# Mutating a minibinder against RsfS

The target is bacterial ribosomal silencing factor RsfS, a protein that keeps the large and small ribosomal subunits from joining. The site spans strands, loops and a helical stretch, and mixes acidic side chains with aromatic and aliphatic ones.

Target sequence: MEERELLRKIIGLLDDKKGEDIVAFKINEVSSLADYILICTANSEVHARALAETLIEEMKKKGVSYIAVEGKENSQWICVDYGEIIVHIMTAASREFYHLESIWGACEKITSESIDVGK

Starting design, a helical minibinder of 66 residues: PSLREIFEELAKKALERVKEETGGKDIKGKKARAAILSIVIEALPDPFAEEQMKLLNEVVEEVLAQ

Computed backbone of the complex, before any changes:
Amino acid sequence: MEERELLRKIIGLLDDKKGEDIVAFKINEVSSLADYILICTANSEVHARALAETLIEEMKKKGVSYIAVEGKENSQWICVDYGEIIVHIMTAASREFYHLESIWGACEKITSESIDVGK
Amino acid sequence: PSLREIFEELAKKALERVKEETGGKDIKGKKARAAILSIVIEALPDPFAEEQMKLLNEVVEEVLAQ
């Protein structure tokens, strides 16, 4: 599956489950870590866990398995690694504290609004 | 000091902070890498050029591999 299509599916799943401020960055020109980093805000630790669980379950139904999941025990920041795309699900406090968006500020930014325009 | 040396010092300090926050768990995972990058970038002037970001990512991977 092409990584842009995978990104679109992940954004849609998180948006459907009320993930907020969903943004992705195309980082492949500055890092070999992944093609995209996606950041999503959850309104609580319980919501963050639910978003991650739903993401994993729905992607598995589509034949897409994660490489690793980190932070399930301390759900203020959960990371689901799909290889080409790394998904960060964070409470607002955690997201504000770490400022992950500033890391990639020079990279192409993709939002739930812009992902459909790029068709 | 060289840019690489600056990044190495900052990355090692950031790793120590992450170890305290996680109790020494997940220090080689993708969260640790993101947290280290965030701490280092906060300590540096912006914006980052592509070459500087490539060097920073390389340095962070080296620090985590130790």

All structures and binding effects here, however plausible, are computed rather than measured. The starting design has no reliably predicted placement on the target and serves as the first running best.

## Candidate 1: R33A and M53R

With R33A in helix 2 and M53R in helix 3, affinity for the target will probably decrease. Neither this candidate nor the start docks convincingly, so contacts cannot explain the drop. Both mutations are discarded.

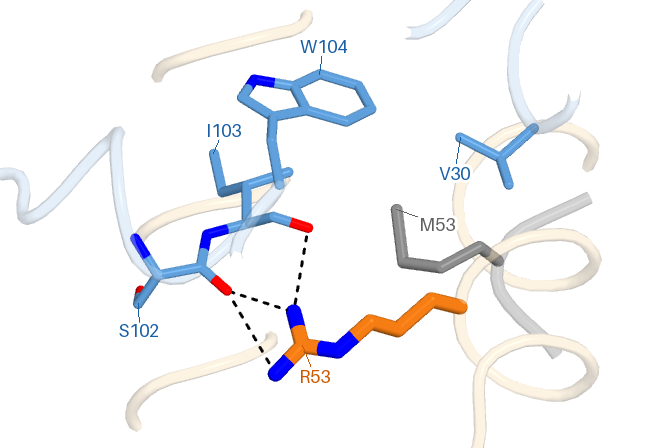
M53R with target Val30, Ser102, Ile103 and Trp104, showing the old side chain in gray, the new one in orange and target residues in blue. These views use one predicted model apiece and draw its polar contacts as dashes; some don't hold up in repeat predictions, and the text doesn't count them.

## Candidate 2: K30R and E50K

Predicted affinity after K30R and E50K stands above that of the running best. A defined complex now appears. In helix 2, Arg30 forms salt bridges with target Glu70 and Asp81, lies against target Ala68 and Cys79, and hydrogen-bonds to Glu70 through its backbone. In helix 3, Lys50 pairs with target Glu29, which the former glutamate might have repelled, and touches target Val30. Either mutation could be responsible, and both carry forward.

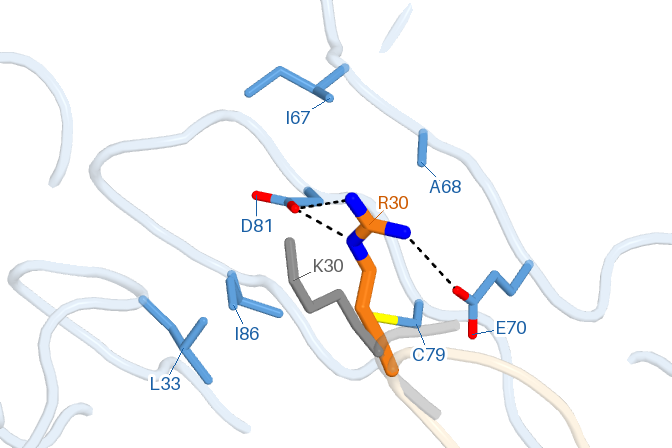
K30R among target residues including Ala68, Glu70, Cys79 and Asp81.

## Candidate 3: A35R and F48L

The modelled interface after A35R and F48L is much more stable. In helix 2, Ala35 touches target Trp77 and Tyr98, whereas Arg35 meets only Tyr98. Loop residue Leu48 grazes target Ala106, where Phe48 has no lasting contact. Binder Lys50 also reaches Ala106, but Arg30 loses its salt bridge to target Glu70, and Ser38 its hydrogen bond to the target's His99 backbone. These mixed changes do not explain so large a gain. Both mutations are kept.

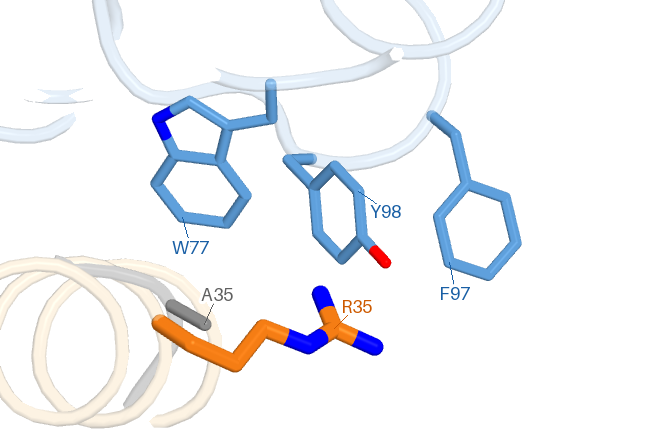
A35R beside target Trp77, Phe97 and Tyr98.

## Candidate 4: L48M

With L48M, predicted affinity will probably stay put. Either side chain only brushes target Ala106, suggesting that this loop position supplies little direct binding. Leu48 stays.

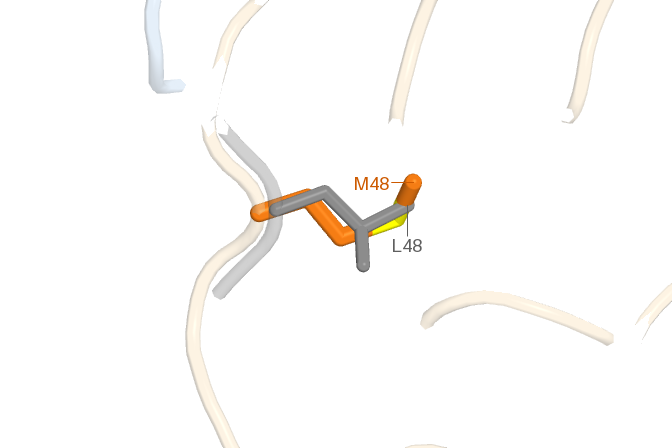
L48M, with no target residue near enough to draw.

## Candidate 5: K31S and K50I

Computed affinity after K31S and K50I stands far below that of the running best. Lys31, in helix 2, lies along target Glu70, Trp77 and Cys79 and hydrogen-bonds to the Trp77 backbone, while Lys50 pairs with target Glu29. The candidate has no dependable binding mode. Serine is probably too short to replace the first lysine, and isoleucine cannot form the salt bridge of the second. Neither is retained.

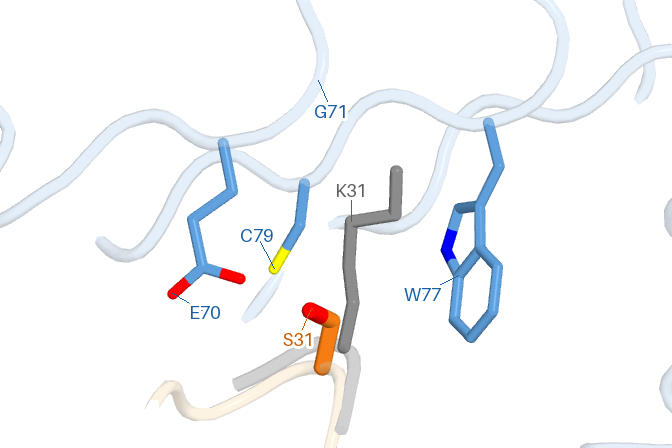
K31S laid onto the earlier design's pose, with target Glu70, Gly71, Trp77 and Cys79.

## Candidate 6: G29R

The modelled interface after G29R is plausibly as stable as before. Like glycine, arginine at this loop position only skims target Glu70. Binder Lys28 gains contact with Glu70, Arg30 regains its salt bridge there, and Lys54 meets target Glu29. Possibly offsetting this, Lys31 leaves target Cys79 and Lys50 leaves target Ala106. The running best is unchanged.

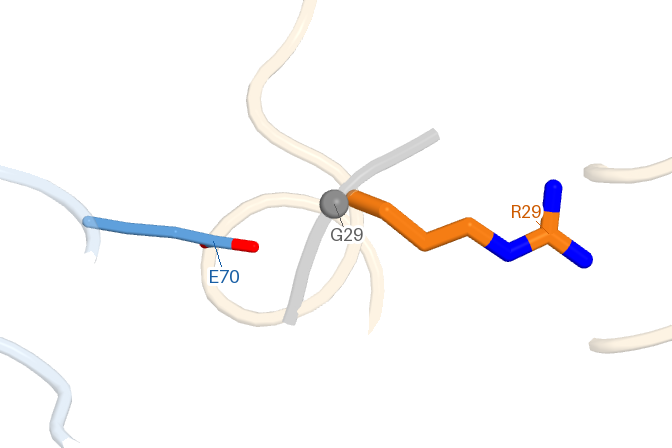
G29R next to target Glu70.

## Candidate 7: K31L and L37I

With K31L and L37I, both in helix 2, affinity is expected to fall sharply. Leu31 preserves the packing against target Glu70, Trp77 and Cys79, but has no amine to bond with the Trp77 backbone. Leu37 touches target Ile103 and Trp104, whereas Ile37 reaches only Ile103. Either loss could outweigh a new contact between binder Arg35 and Trp77. The pair is dropped.

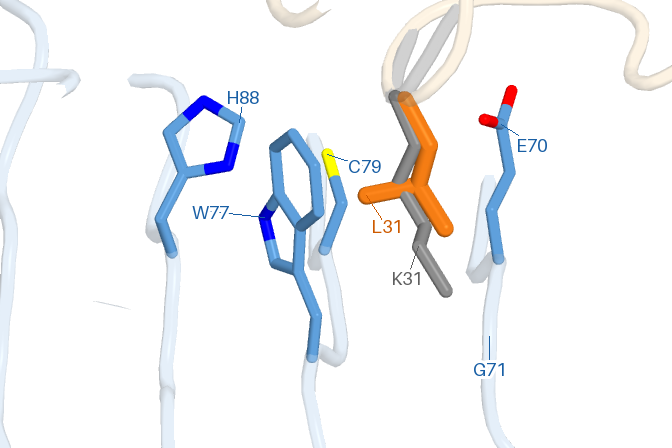
K31L with target Glu70, Gly71, Trp77, Cys79 and His88.

## Candidate 8: K31E and N57D

Predicted affinity after K31E and N57D stands far below that of the running best, and the binder's placement becomes uncertain. Glu31 would put a negative charge beside target Glu70, making repulsion a likely contributor. In helix 3, Asp57 lacks the amide with which Asn57 bonds to the target's Val30 backbone. Neither mutation carries forward.

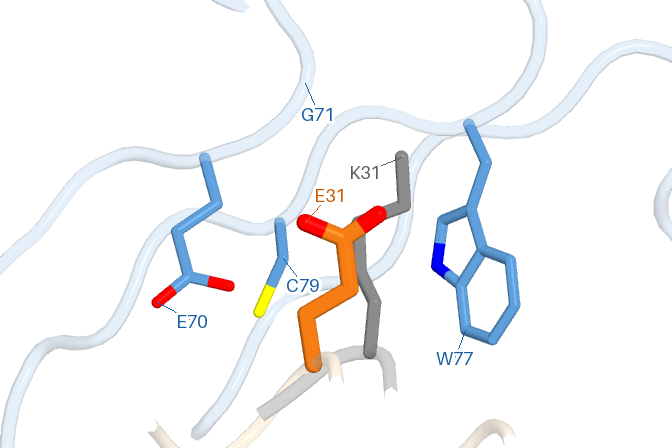
K31E near target Glu70, Gly71, Trp77 and Cys79.

## Candidate 9: R35P

The interface after R35P is predicted to be much less stable. Arg35 rests on target Tyr98, while the proline variant yields no trustworthy complex. Proline lacks a backbone amide hydrogen and may distort helix 2, which presents much of the binding surface. Arg35 stays.

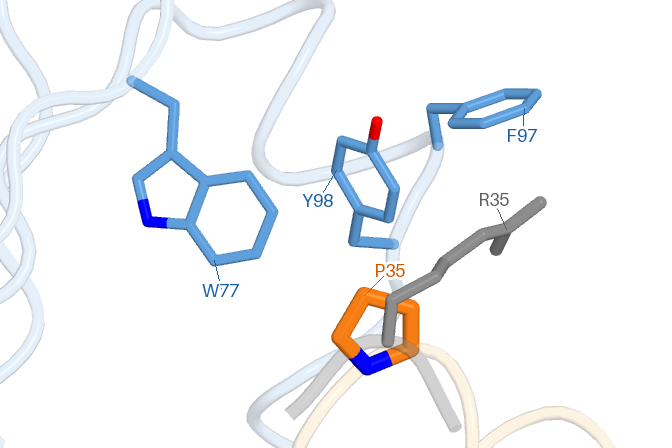
R35P with target Trp77, Phe97 and Tyr98.

## Candidate 10: K31A and L37F

With K31A and L37F, affinity is expected to decrease steeply, and no clear docking emerges. Alanine cannot reproduce the long reach or side-chain hydrogen bond of Lys31. Phenylalanine may also fit poorly where Leu37 meets target Ile103 and Trp104. Both are set aside.

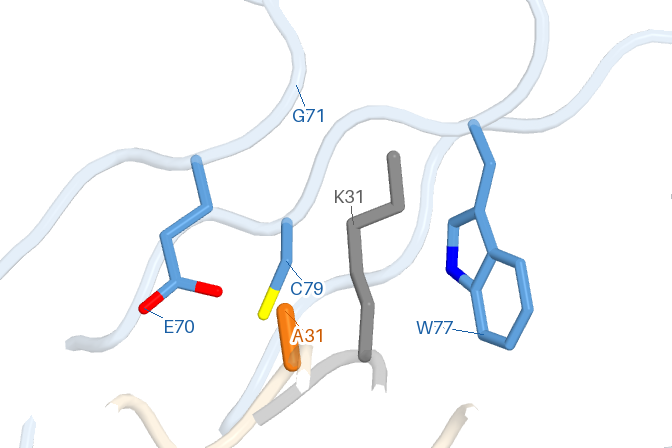
K31A alongside target Glu70, Gly71, Trp77 and Cys79.

## Candidate 11: L37F and N57D

Computed affinity after L37F and N57D stands below that of the running best. Phe37 keeps target Ile103 but loses Trp104, as Ile37 does, so shape seems to matter beyond hydrophobicity. Asp57 trades the bond to the target's Val30 backbone for one to target Ser31. Binder Met53 also parts from target Ile103, and binder Glu61 from target Leu33. The pair is dropped.

Each of these mutations fares worse alongside a Lys31 replacement than they do together, which suggests that the lysine matters.

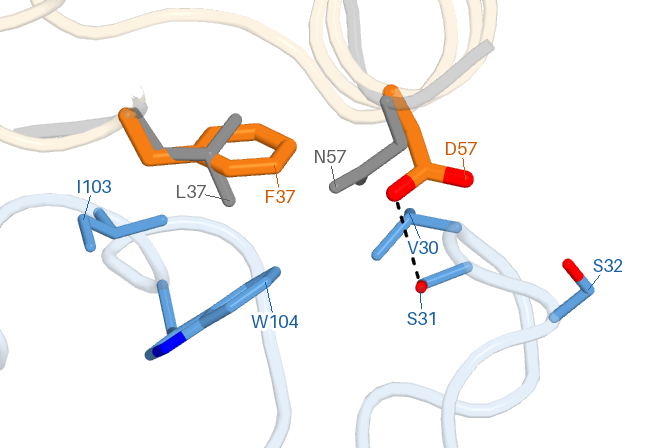
N57D and L37F with target Val30, Ser31, Ser32, Ile103 and Trp104.

## Candidate 12: M53L

The modelled interface after M53L is much more stable. Both side chains extend from helix 3 to target Val30, Ile103 and Trp104, and the only contact change is that binder Lys50 leaves target Ala106. Contacts alone therefore do not explain the gain. Branched, less flexible leucine may fit this hydrophobic patch more snugly and give up less freedom on binding. Leu53 joins the running best.

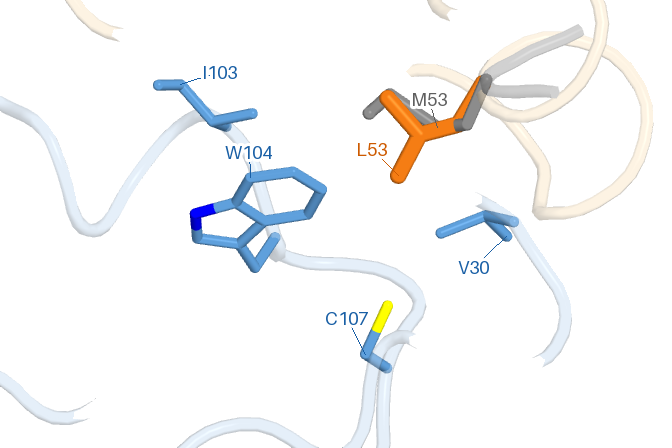
M53L with target Val30, Ile103, Trp104 and Cys107.

## Candidate 13: R30F and R33V

With R30F and R33V in helix 2, predicted affinity drops sharply. Phe30 keeps the backbone hydrogen bond to target Glu70 and lies against target Leu33, Asp81 and Ile86, but the salt bridge to Asp81 is gone. Covering that carboxylate with a nonpolar ring is probably costly. Val33 scarcely reaches target Leu33, on which the longer Arg33 rests. Both arginines stay.

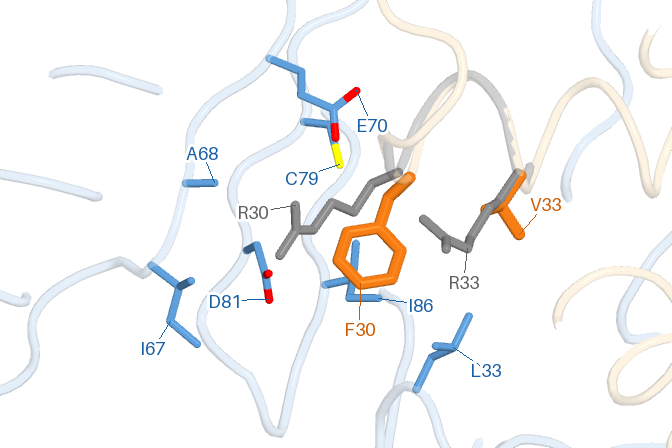
R30F and R33V among target residues including Leu33, Glu70, Asp81 and Ile86.

## Candidate 14: G29H and K31F

Predicted affinity after G29H and K31F stands far below that of the running best, with no reliable bound arrangement. Gly29 hardly touches target Glu70 and can be swapped for arginine, so the likelier cause is Phe31, which lacks lysine's charge and hydrogen-bonding tip. Neither mutation is kept.

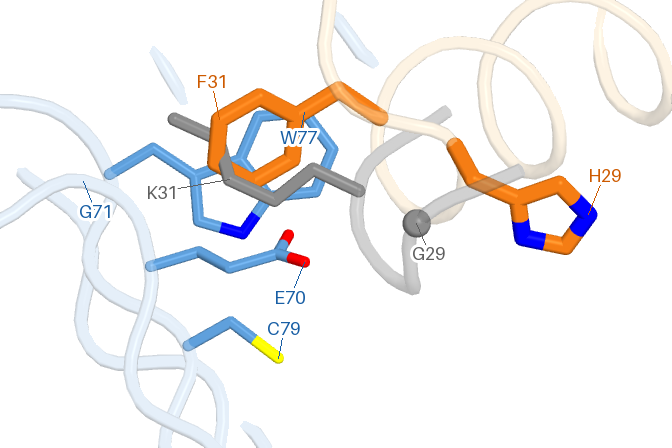
K31F and G29H near target Glu70, Gly71, Trp77 and Cys79.

## Candidate 15: R35M and I41Q

The computed interface after R35M and I41Q, both in helix 2, is about as stable as before. Met35 keeps target Tyr98 and adds Trp77. Gln41 only grazes target Ser102, where Ile41 packs, and binder Ser38 loses target Ile103. The effects may cancel, or each may be small. The running best stands.

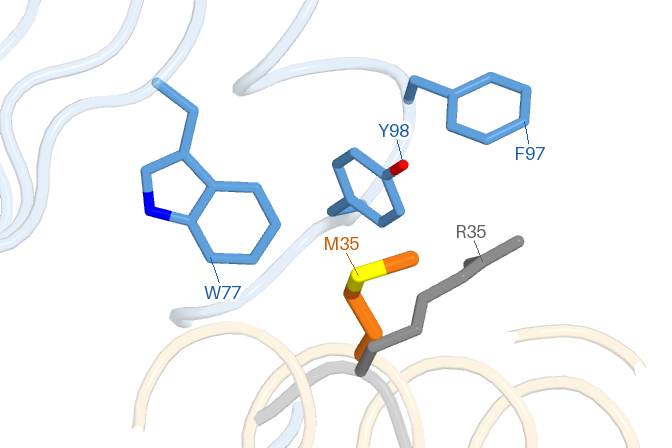
R35M beside target Trp77, Phe97 and Tyr98.

## Candidate 16: R30K and A34E

With R30K and A34E in helix 2, affinity is expected to decrease. Lys30 retains the salt bridge to target Asp81 but loses arginine's packing on target Glu70 and Cys79. Glu34 hydrogen-bonds to target His88 and Trp104, replacing alanine's contacts with target Trp77 and Leu100. Those bonds may not repay the cost of burying a charge. Binder Asn57 also shifts from target Val30 to Ser31. Both mutations are discarded.

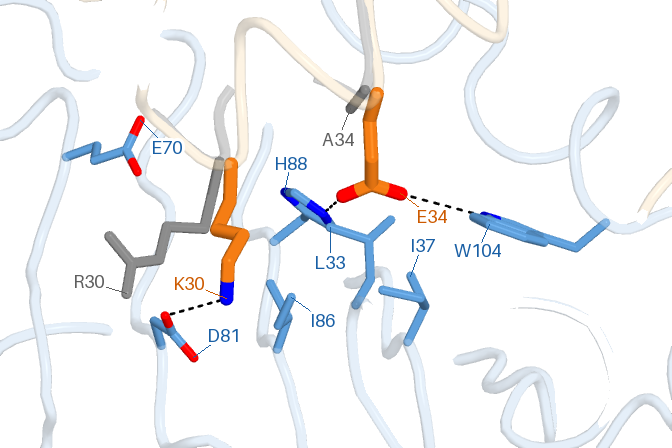
R30K and A34E among target residues including Glu70, Asp81, His88 and Trp104.

## Candidate 17: G29S and N57T

Predicted affinity after G29S and N57T stands above that of the running best. Ser29 still only brushes target Glu70, and Thr57 keeps asparagine's hydrogen bond to the target's Val30 backbone. The gains appear elsewhere: binder Arg30 bonds to the target's Leu33 backbone, and binder Ile41 reaches target Ile103. A subtle repositioning could be responsible, though neither mutation can be credited alone. Both carry forward.

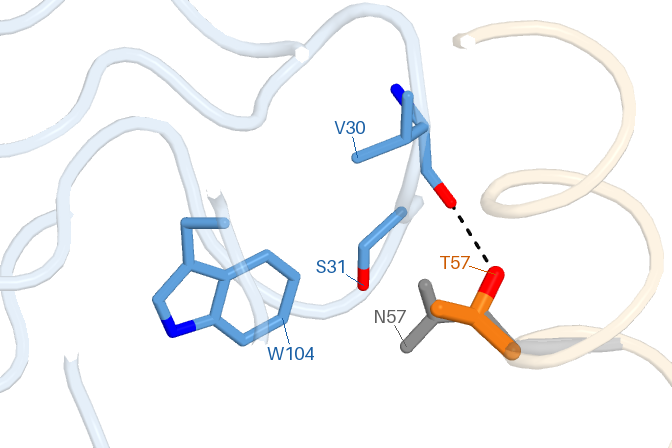
N57T with target Val30, Ser31 and Trp104.

## Candidate 18: K31I and K50W

The modelled interface after K31I and K50W is much less stable. Both new residues keep the packing partners of the lysines. However, Ile31 loses the hydrogen bond to the target's Trp77 backbone, and Trp50 the salt bridge to target Glu29, suggesting that packing alone is insufficient. Binder Arg30 also loses its bond to target Leu33. The lysines stay.

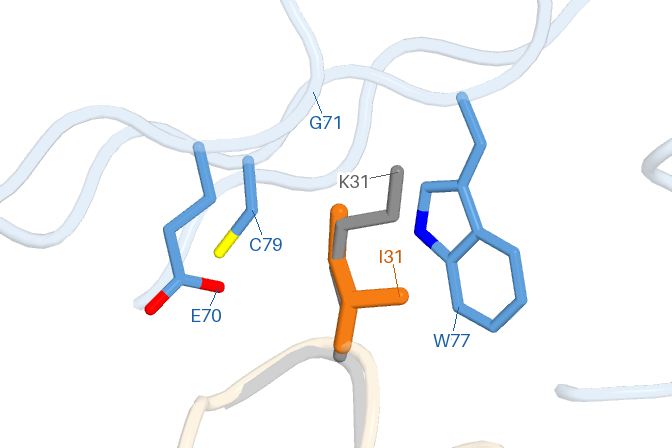
K31I with target Glu70, Gly71, Trp77 and Cys79.

## Candidate 19: S29F and I41F

With S29F and I41F, affinity is expected to decrease greatly. Phe29 remains at the fringe of target Glu70, and Phe41 meets target Ser102 and Ile103 just as isoleucine does. Elsewhere, binder Arg30 gains target Ala68 and a Glu70 salt bridge but loses target Ile86 and the Leu33 backbone bond, while binder Ser38 leaves Ile103. The rings may shift the binder, though the contacts do not clearly explain so large a loss. Neither is kept.

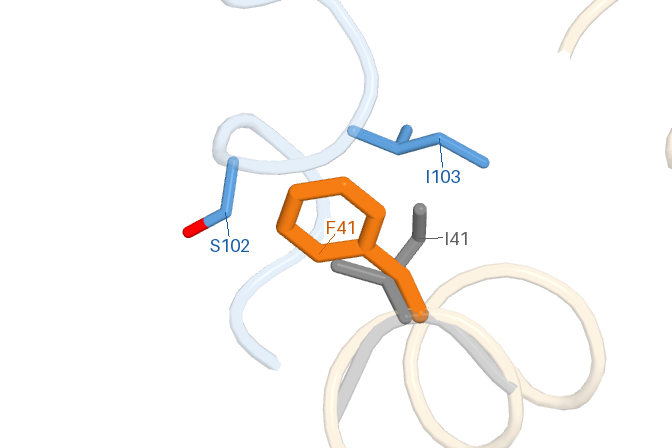
I41F beside target Ser102 and Ile103.

## The resulting design

The overall best is candidate 17, which carries G29S, K30R, A35R, F48L, E50K, M53L and N57T. It has a confidently modelled interface and is predicted to bind far better than the start.

Final sequence: PSLREIFEELAKKALERVKEETGGKDIKSRKARARILSIVIEALPDPLAKEQLKLLTEVVEEVLAQ

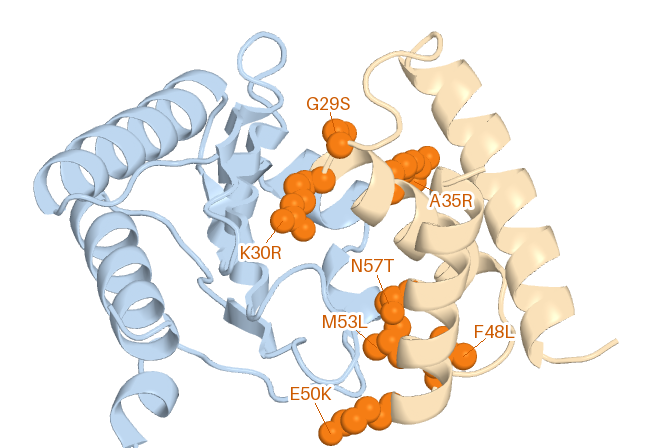
The whole final complex, with the target in pale blue, the binder in pale orange and side chains that differ from the start as orange spheres.

## What RsfS wants from a binder

The predictions favor long, positively charged side chains facing the target's acidic residues. Binder Arg30 pairs with target Asp81, and binder Lys50 with target Glu29. Binder Lys31 lies beside target Glu70 and bonds to the target's Trp77 backbone. Every candidate replacing it fares far worse, although each also carries a second mutation.

For the hydrophobic patch of target Val30, Ile103 and Trp104, the predictions favor leucines at binder positions 37 and 53, with the clearest evidence at 53. Around them, the best design has a small Ala34, an aliphatic Ile41 and a Thr57 that bonds to the target backbone. Binder positions 29, 35 and 48 accept some variation.

The predictions argue against proline within helix 2. From paired mutations, they also disfavor short, acidic or nonpolar replacements for binder Lys31, loss of positive charge at 30 or 50, glutamate at 34, and phenylalanine at 37 or 41.